# Mutations in a minibinder against a YCII-related domain-containing protein

The binder covers a largely helical surface of a YCII-related domain-containing protein, where exposed hydrophobic side chains lie among acidic and polar ones, bordered by strand and loop residues. It is a 91-residue minibinder that meets this surface mainly through its first and third helices. All structures and binding effects described here come from prediction rather than measurement.

Target sequence: MIIVTFKFKKPLEELLAKFEEHNKFLDEYFANNKFIASGPLEDKTGAIIVVMSDSLEEVKNMMKLDPFCIYDLVDLEFTLFQANKISSNLLSN

Starting binder: SKAALLKEAKELHALTKEYLKKAIEIAESKGESFGSGSGSKKSFRNYTAEEIEEELEEIAELLENPEKLSEEEIEDIGFDLMPLNENISFN

Predicted starting complex, target first:
Amino acid sequence: MIIVTFKFKKPLEELLAKFEEHNKFLDEYFANNKFIASGPLEDKTGAIIVVMSDSLEEVKNMMKLDPFCIYDLVDLEFTLFQANKISSNLLSN
Amino acid sequence: SKAALLKEAKELHALTKEYLKKAIEIAESKGESFGSGSGSKKSFRNYTAEEIEEELEEIAELLENPEKLSEEEIEDIGFDLMPLNENISFN
Repeated sequence: MIIVTFKFKKPLEELLAKFEEHNKFLDEYFANNKFIASGPLEDKTGAIIVVMSDSLEEVKNMMKLDPFCIYDLVDLEFTLFQANKISSNLLSN
Repeated sequence: SKAALLKEAKELHALTKEYLKKAIEIAESKGESFGSGSGSKKSFRNYTAEEIEEELEEIAELLENPEKLSEEEIEDIGFDLMPLNENISFN
């Protein structure tokens, strides 16, 4: 499983201007069950996407399609970990 | 700038209202009621349609008098709108 951490590096108005396109990108990957959770950090400095994948190459290629990455609005950090325990609620649908 | 931030916040507010209406229509077409995070899925930030509508109306009232808002208050509106929009759009 891979955790993608976004760090915002542009003023909020630039992020808001791309938010609709970013949200459509998220919806595509939630619909195909590649993304299982997404949301902003509480301190408003960034966001997280939790990705159902063990391939850093696959996830890096997905993130190239994100408007936040295309317009260079964020820096990315990737954390690969072995998901040896997953709640059954996250494995349905 | 304050003007650019206000423009984007107003646009996201209008989009979020449109998205909620579409989500309710889709749920009703299936004989269901709209409910973010309903069913078997776990969510820590479940919003009902009524909660989203209330928040959108409060934001609309603030945006009616934008000269009374600081840049920081408009930023807070933007940060409040993003999770509401994300919560709706998954369905």

In the starting model, helix 1 of the binder lies along target Leu12, Glu13, Leu16, Ala17, Phe19 and Glu20. Helix 3 meets target Phe8, Leu12, Leu16, Phe19, Asn23 and Lys44, and the tail after it reaches target Asp27 and Phe30. Each variant is made from the running best, initially the starting design, and compared with it. All mutations are in the binder.

## Pro66Asp

Pro66Asp is expected to leave affinity about the same and is not kept. Neither residue makes steady contact with the target from this loop. Binder Ser89 loses its hydrogen bond to target Asp27, at no evident cost.

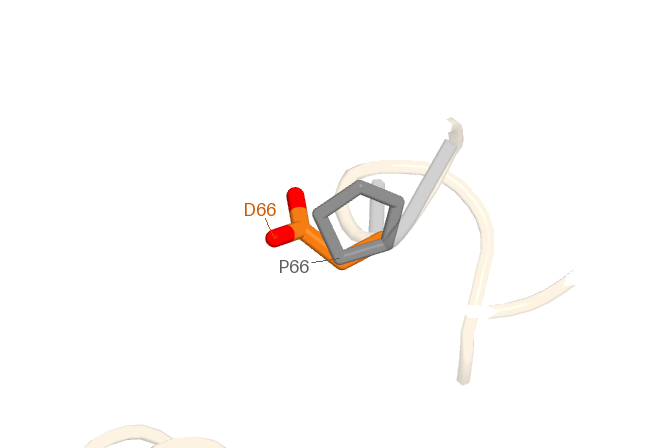
Pro66Asp, with no target residue close enough to draw; close-ups show the old side chain in gray, the new one in orange and target residues in blue. Only one of the repeated predictions is pictured each time, with dashes for its possible hydrogen bonds; the description keeps to bonds found in a majority of the models.

## Glu75Ile

Glu75Ile is expected to reduce affinity sharply, and the starting design stays. The helix 3 glutamate packs against target Leu12, whereas the isoleucine variant has no reliable docked position. A hydrophobic neighbor might seem to suit leucine, but the glutamate's reach or charge may matter more.

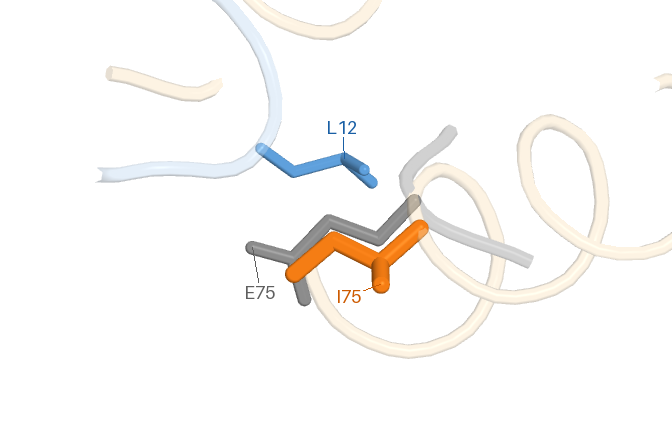
Glu75Ile beside target Leu12.

## Met82Tyr

A large reduction in affinity is expected from Met82Tyr, which is discarded. The flexible helix 3 methionine rests against target Leu16 and Phe19. With tyrosine, the binder cannot be placed with confidence, plausibly because a rigid ring and its hydroxyl fit this hydrophobic spot poorly.

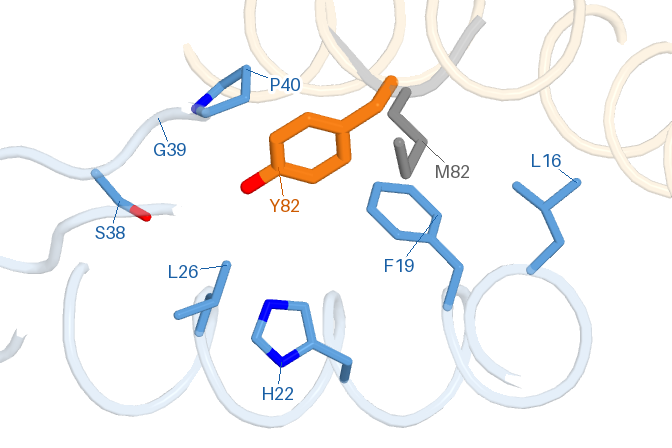
Met82Tyr laid onto the earlier pose, with target residues including Leu16, Phe19, Leu26 and Pro40.

## Leu5Phe

Leu5Phe is also expected to reduce affinity greatly and is dropped. In helix 1, the leucine lies against target Leu12 and Glu13. The phenylalanine variant yields no dependable complex, suggesting that this site needs a particular shape as well as hydrophobicity.

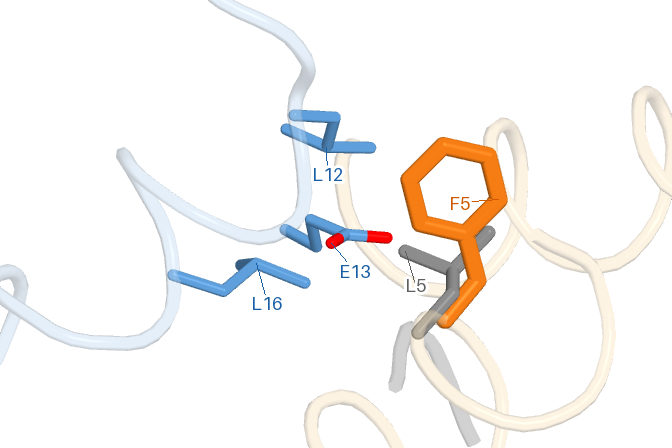
Leu5Phe with target Leu12, Glu13 and Leu16.

## Tyr19Phe

Tyr19Phe is expected to enhance affinity and becomes the running best. The helix 1 ring only grazes target Asn23, with or without its hydroxyl. Meanwhile, binder Leu15 stops packing against target Glu20, and binder Asn85 loses its hydrogen bond to target Asn23. These contacts do not explain the gain.

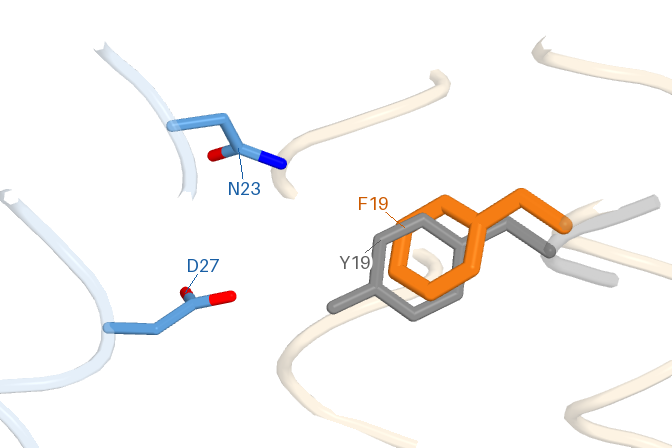
Tyr19Phe near target Asn23 and Asp27.

## Phe79Trp

With Phe79Trp, expected affinity is essentially unchanged, so the running best keeps phenylalanine. Either helix 3 ring sits against target Phe8, Leu12 and Lys44, so the site appears to have room for the larger one. Binder Leu15 regains its packing on target Glu20, and binder Asn85 its hydrogen bond to target Asn23, without clear benefit.

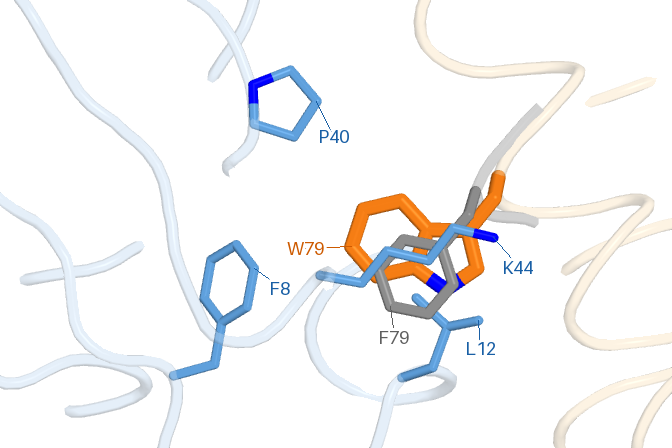
Phe79Trp among target Phe8, Leu12, Pro40 and Lys44.

## Glu8Gln

Glu8Gln is expected to reduce affinity severely and is set aside. The helix 1 glutamate packs against target Glu13, Leu16 and Ala17, but the binding mode becomes uncertain with glutamine. Their similar size points to a role for the charge, although the contacts reveal no salt bridge to the target that would explain it.

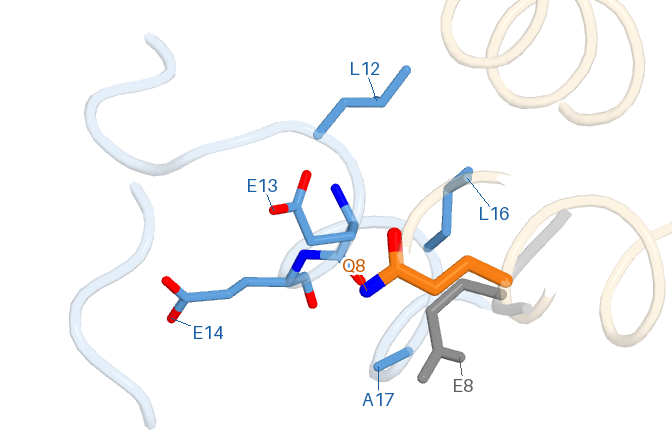
Glu8Gln laid onto the earlier pose, with target Leu12, Glu13, Glu14, Leu16 and Ala17.

## Leu15His

An enhancement in affinity is expected from Leu15His, which joins Tyr19Phe in the running best. The helix 1 leucine makes only marginal contact with target Glu20, while histidine packs against it and forms a hydrogen bond. The imidazole can donate a hydrogen bond to a carboxylate, which leucine cannot, and this probably accounts for the gain.

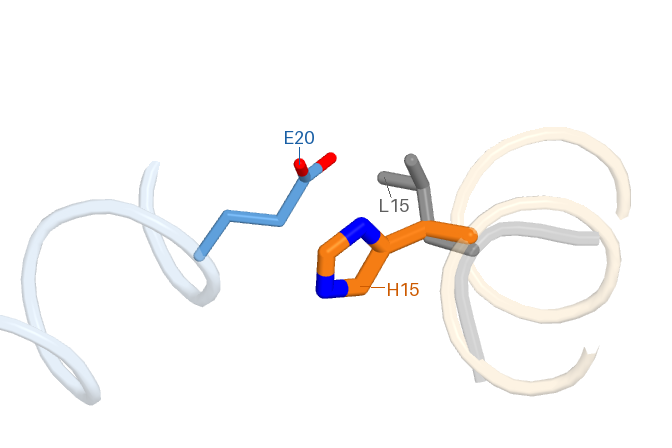
Leu15His beside target Glu20.

## Ser40Asp

Ser40Asp is expected to have little effect on affinity and is not adopted. Neither serine nor aspartate engages the target consistently from this loop, so the added charge seems to have little to attract or repel.

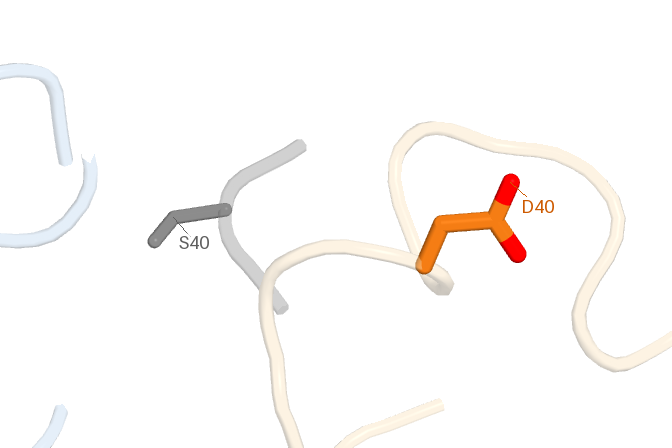
Ser40Asp with the old binder laid onto the new pose and no target residue close enough to draw.

## Ser89Thr

The variant carrying Ser89Thr is expected to have reduced affinity, so serine stays. In the binder's tail, serine hydrogen-bonds to target Asn23 and Asp27, whereas threonine holds no lasting contact. Threonine also has a hydroxyl, but its extra methyl may push the tail into a less favorable arrangement.

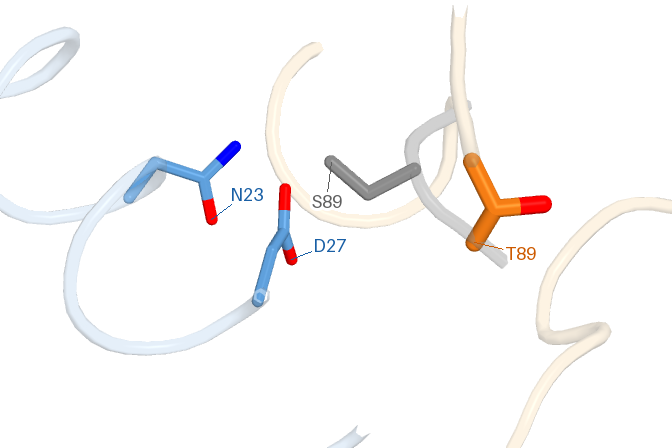
Ser89Thr near target Asn23 and Asp27.

## Gly78Ala and Phe90Tyr

Together, Gly78Ala and Phe90Tyr are expected to reduce affinity, and neither is kept. In helix 3, alanine packs against target Leu16, which glycine only brushes. In the tail, tyrosine meets target Phe30 as phenylalanine does. Binder His15 loses its hydrogen bond to target Glu20, which may outweigh the new packing, but the effects of the two mutations cannot be separated.

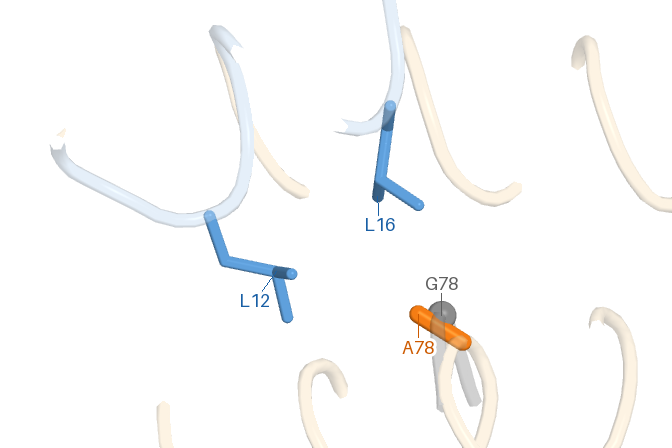
Gly78Ala with target Leu12 and Leu16.

## Leu12Ile and Glu86Lys

A steep reduction in affinity is expected when Leu12Ile is combined with Glu86Lys, and the pair is dropped. Binder Leu12 in helix 1 and Glu86 in helix 3 both pack against target Phe19, and the variant has no well-defined placement. Either the altered branching or the charge reversal could disturb the fit around that ring.

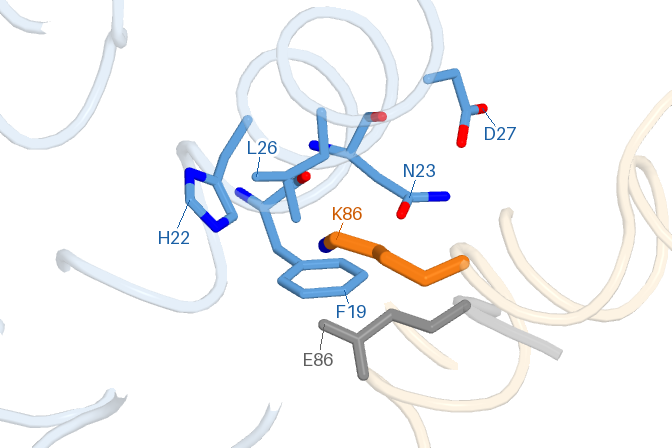
Glu86Lys laid onto the earlier pose, with target Phe19, His22, Asn23, Leu26 and Asp27.

## Leu5Met and Ser40Pro

Leu5Met with Ser40Pro is expected to reduce affinity greatly, leaving the running best in place. Methionine keeps the leucine's contact with target Glu13 but loses that with target Leu12. Proline lightly touches target Asn89 and Ser92, where serine has no steady partner. The lost packing is a plausible cause, in line with Leu5Phe, though a stiffer loop could also contribute.

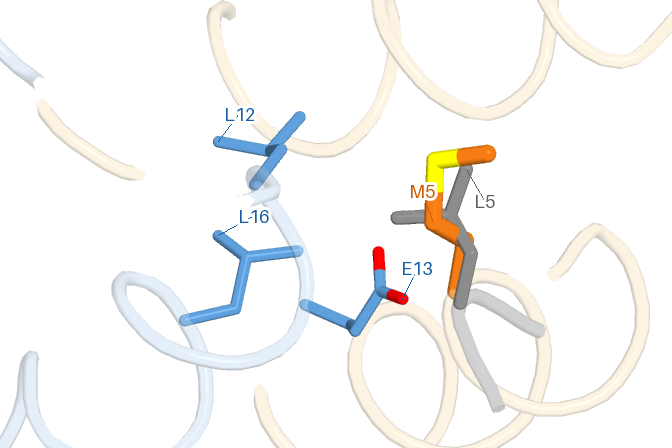
Leu5Met with target Leu12, Glu13 and Leu16.

## Glu75Asp

Expected affinity is sharply reduced by Glu75Asp, which is not retained. Aspartate still packs against target Leu12, and binder Lys41 gains a hydrogen bond to the backbone of target Phe30, so the contacts do not account for the loss. Given the Glu75Ile result, this position may need glutamate's length and charge together.

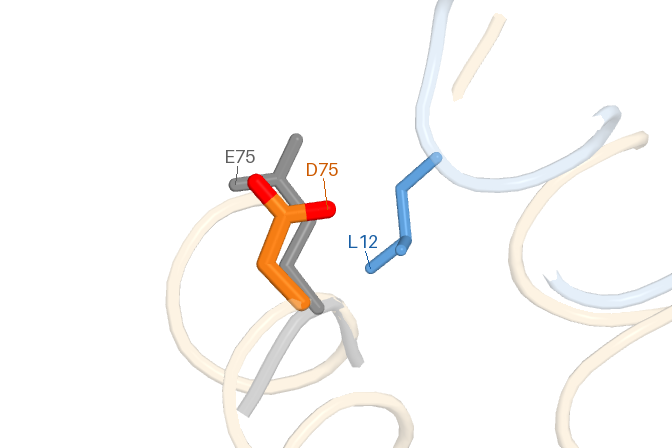
Glu75Asp beside target Leu12.

## Glu86Ile

Glu86Ile is expected to cause a large reduction in affinity and is discarded. The glutamate packs against target Phe19, while the isoleucine variant finds no convincing pose. Since the variant containing Glu86Lys also fares poorly, this helix 3 site may favor an unbranched stem with an acidic tip.

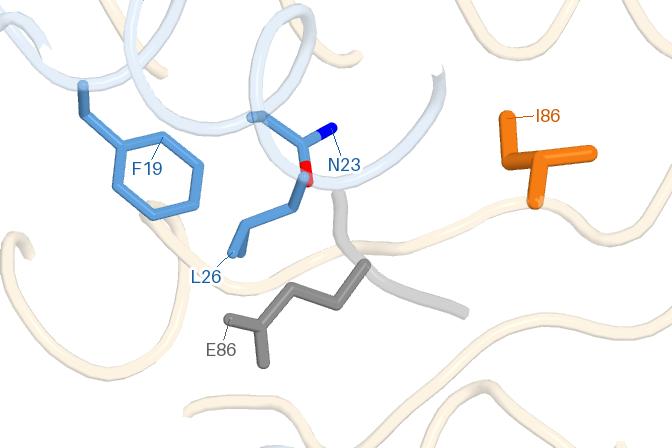
Glu86Ile laid onto the earlier pose, with target Phe19, Asn23 and Leu26.

## Ser40Asn and Phe90Arg

No appreciable change in affinity is expected from Ser40Asn with Phe90Arg, and the running best stands. Loop position 40 still has no steady contact, and arginine takes over the packing against target Phe30. Its long stem and flat guanidinium can both lie against a ring, which may explain the tolerance.

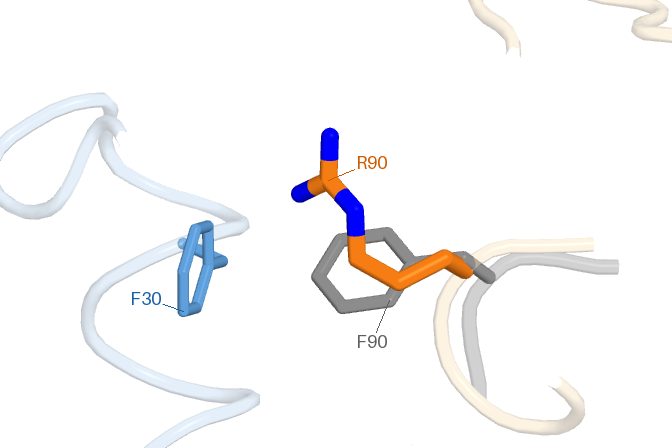
Phe90Arg beside target Phe30.

## Glu75Leu

Glu75Leu is expected to reduce affinity steeply, so glutamate stays. In place of the packing against target Leu12, there is no trustworthy bound arrangement. Leucine suits helices better than isoleucine does, so helix preference alone seems unlikely to explain this position. All three replacements lack glutamate's combination of reach and charge.

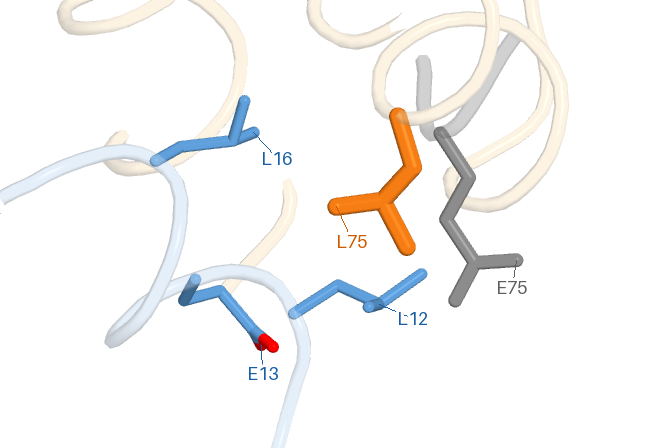
Glu75Leu with target Leu12, Glu13 and Leu16.

## Phe79Trp and Asn85Met

Combining Phe79Trp with Asn85Met is expected to enhance affinity, and both enter the running best. At this stage binder Phe79 contacts target Leu12 and Lys44, and tryptophan also reaches target Phe8. Further along helix 3, asparagine packs against target Phe19, while the longer methionine spans target Phe19, Glu20 and Asn23.

Binder Asp76 loses its salt bridge to target Lys44, and binder Ser89 its hydrogen bonds to target Asn23 and Asp27. Broader packing apparently outweighs these losses. Phe79Trp alone makes little difference on the earlier design, but Asn85Met is never tested alone, so the gain belongs to the pair.

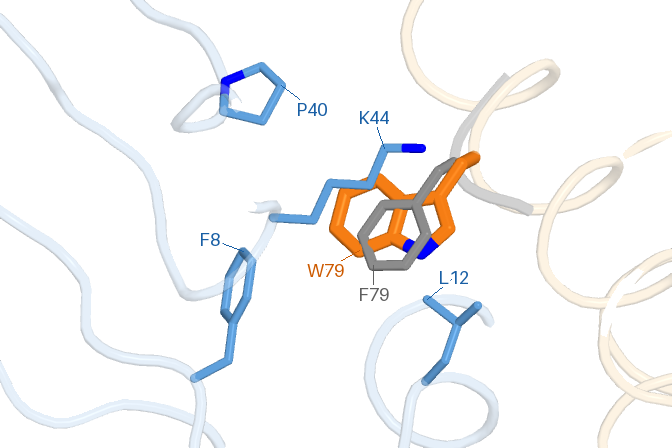
Phe79Trp among target Phe8, Leu12, Pro40 and Lys44.

## Ala4Glu

Ala4Glu is expected to leave affinity roughly level and is not carried forward. Both residues pack against target Glu13 from the start of helix 1, but glutamate also brings a like charge close to it. Solvent may soften that repulsion, or the longer side chain's packing may offset it.

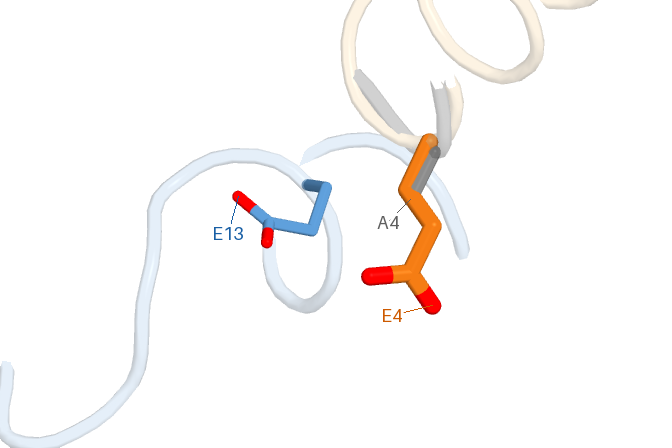
Ala4Glu beside target Glu13.

## The final design and what the predictions favor

The best design overall carries Leu15His, Tyr19Phe, Phe79Trp and Asn85Met. Its interface is modelled with confidence, and its affinity is expected to be greatly enhanced over the starting design.

Final binder: SKAALLKEAKELHAHTKEFLKKAIEIAESKGESFGSGSGSKKSFRNYTAEEIEEELEEIAELLENPEKLSEEEIEDIGWDLMPLMENISFN

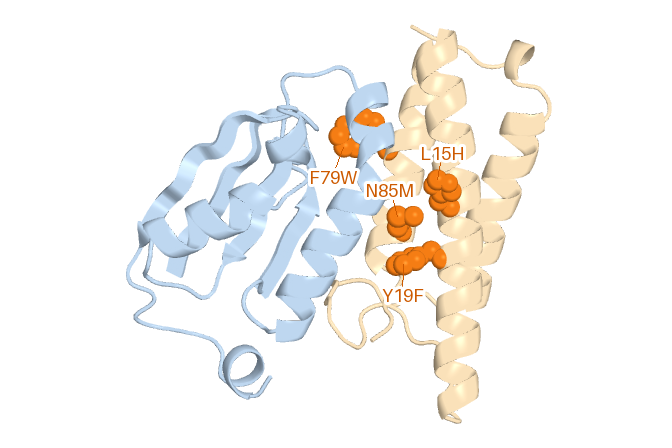
The final complex, with the target in pale blue, the binder in pale orange and side chains that differ from the start as orange spheres.

The predictions favor close-fitting hydrophobic side chains across the target's nonpolar patch. Binder Leu5 covers target Leu12, binder Met82 meets target Leu16 and Phe19, and binder Leu12 also rests on target Phe19. An aromatic at binder position 79 suits the site formed by target Phe8, Leu12 and Lys44, and tryptophan there is favored together with methionine at 85.

At the polar margin, the predictions favor histidine at binder position 15 as a hydrogen-bond partner for target Glu20, and phenylalanine over tyrosine at 19, for reasons the contacts leave open. They also favor keeping binder Glu8, Glu75 and Glu86, which pack against target Leu16, Leu12 and Phe19, respectively. Binder positions 4, 40, 66 and 90 tolerate some charged or polar replacements without benefit.

The changes to avoid, according to the predictions, are aromatic rings at binder positions 5 and 82, threonine at 89, and replacements that neutralize, shorten or make hydrophobic the interface glutamates.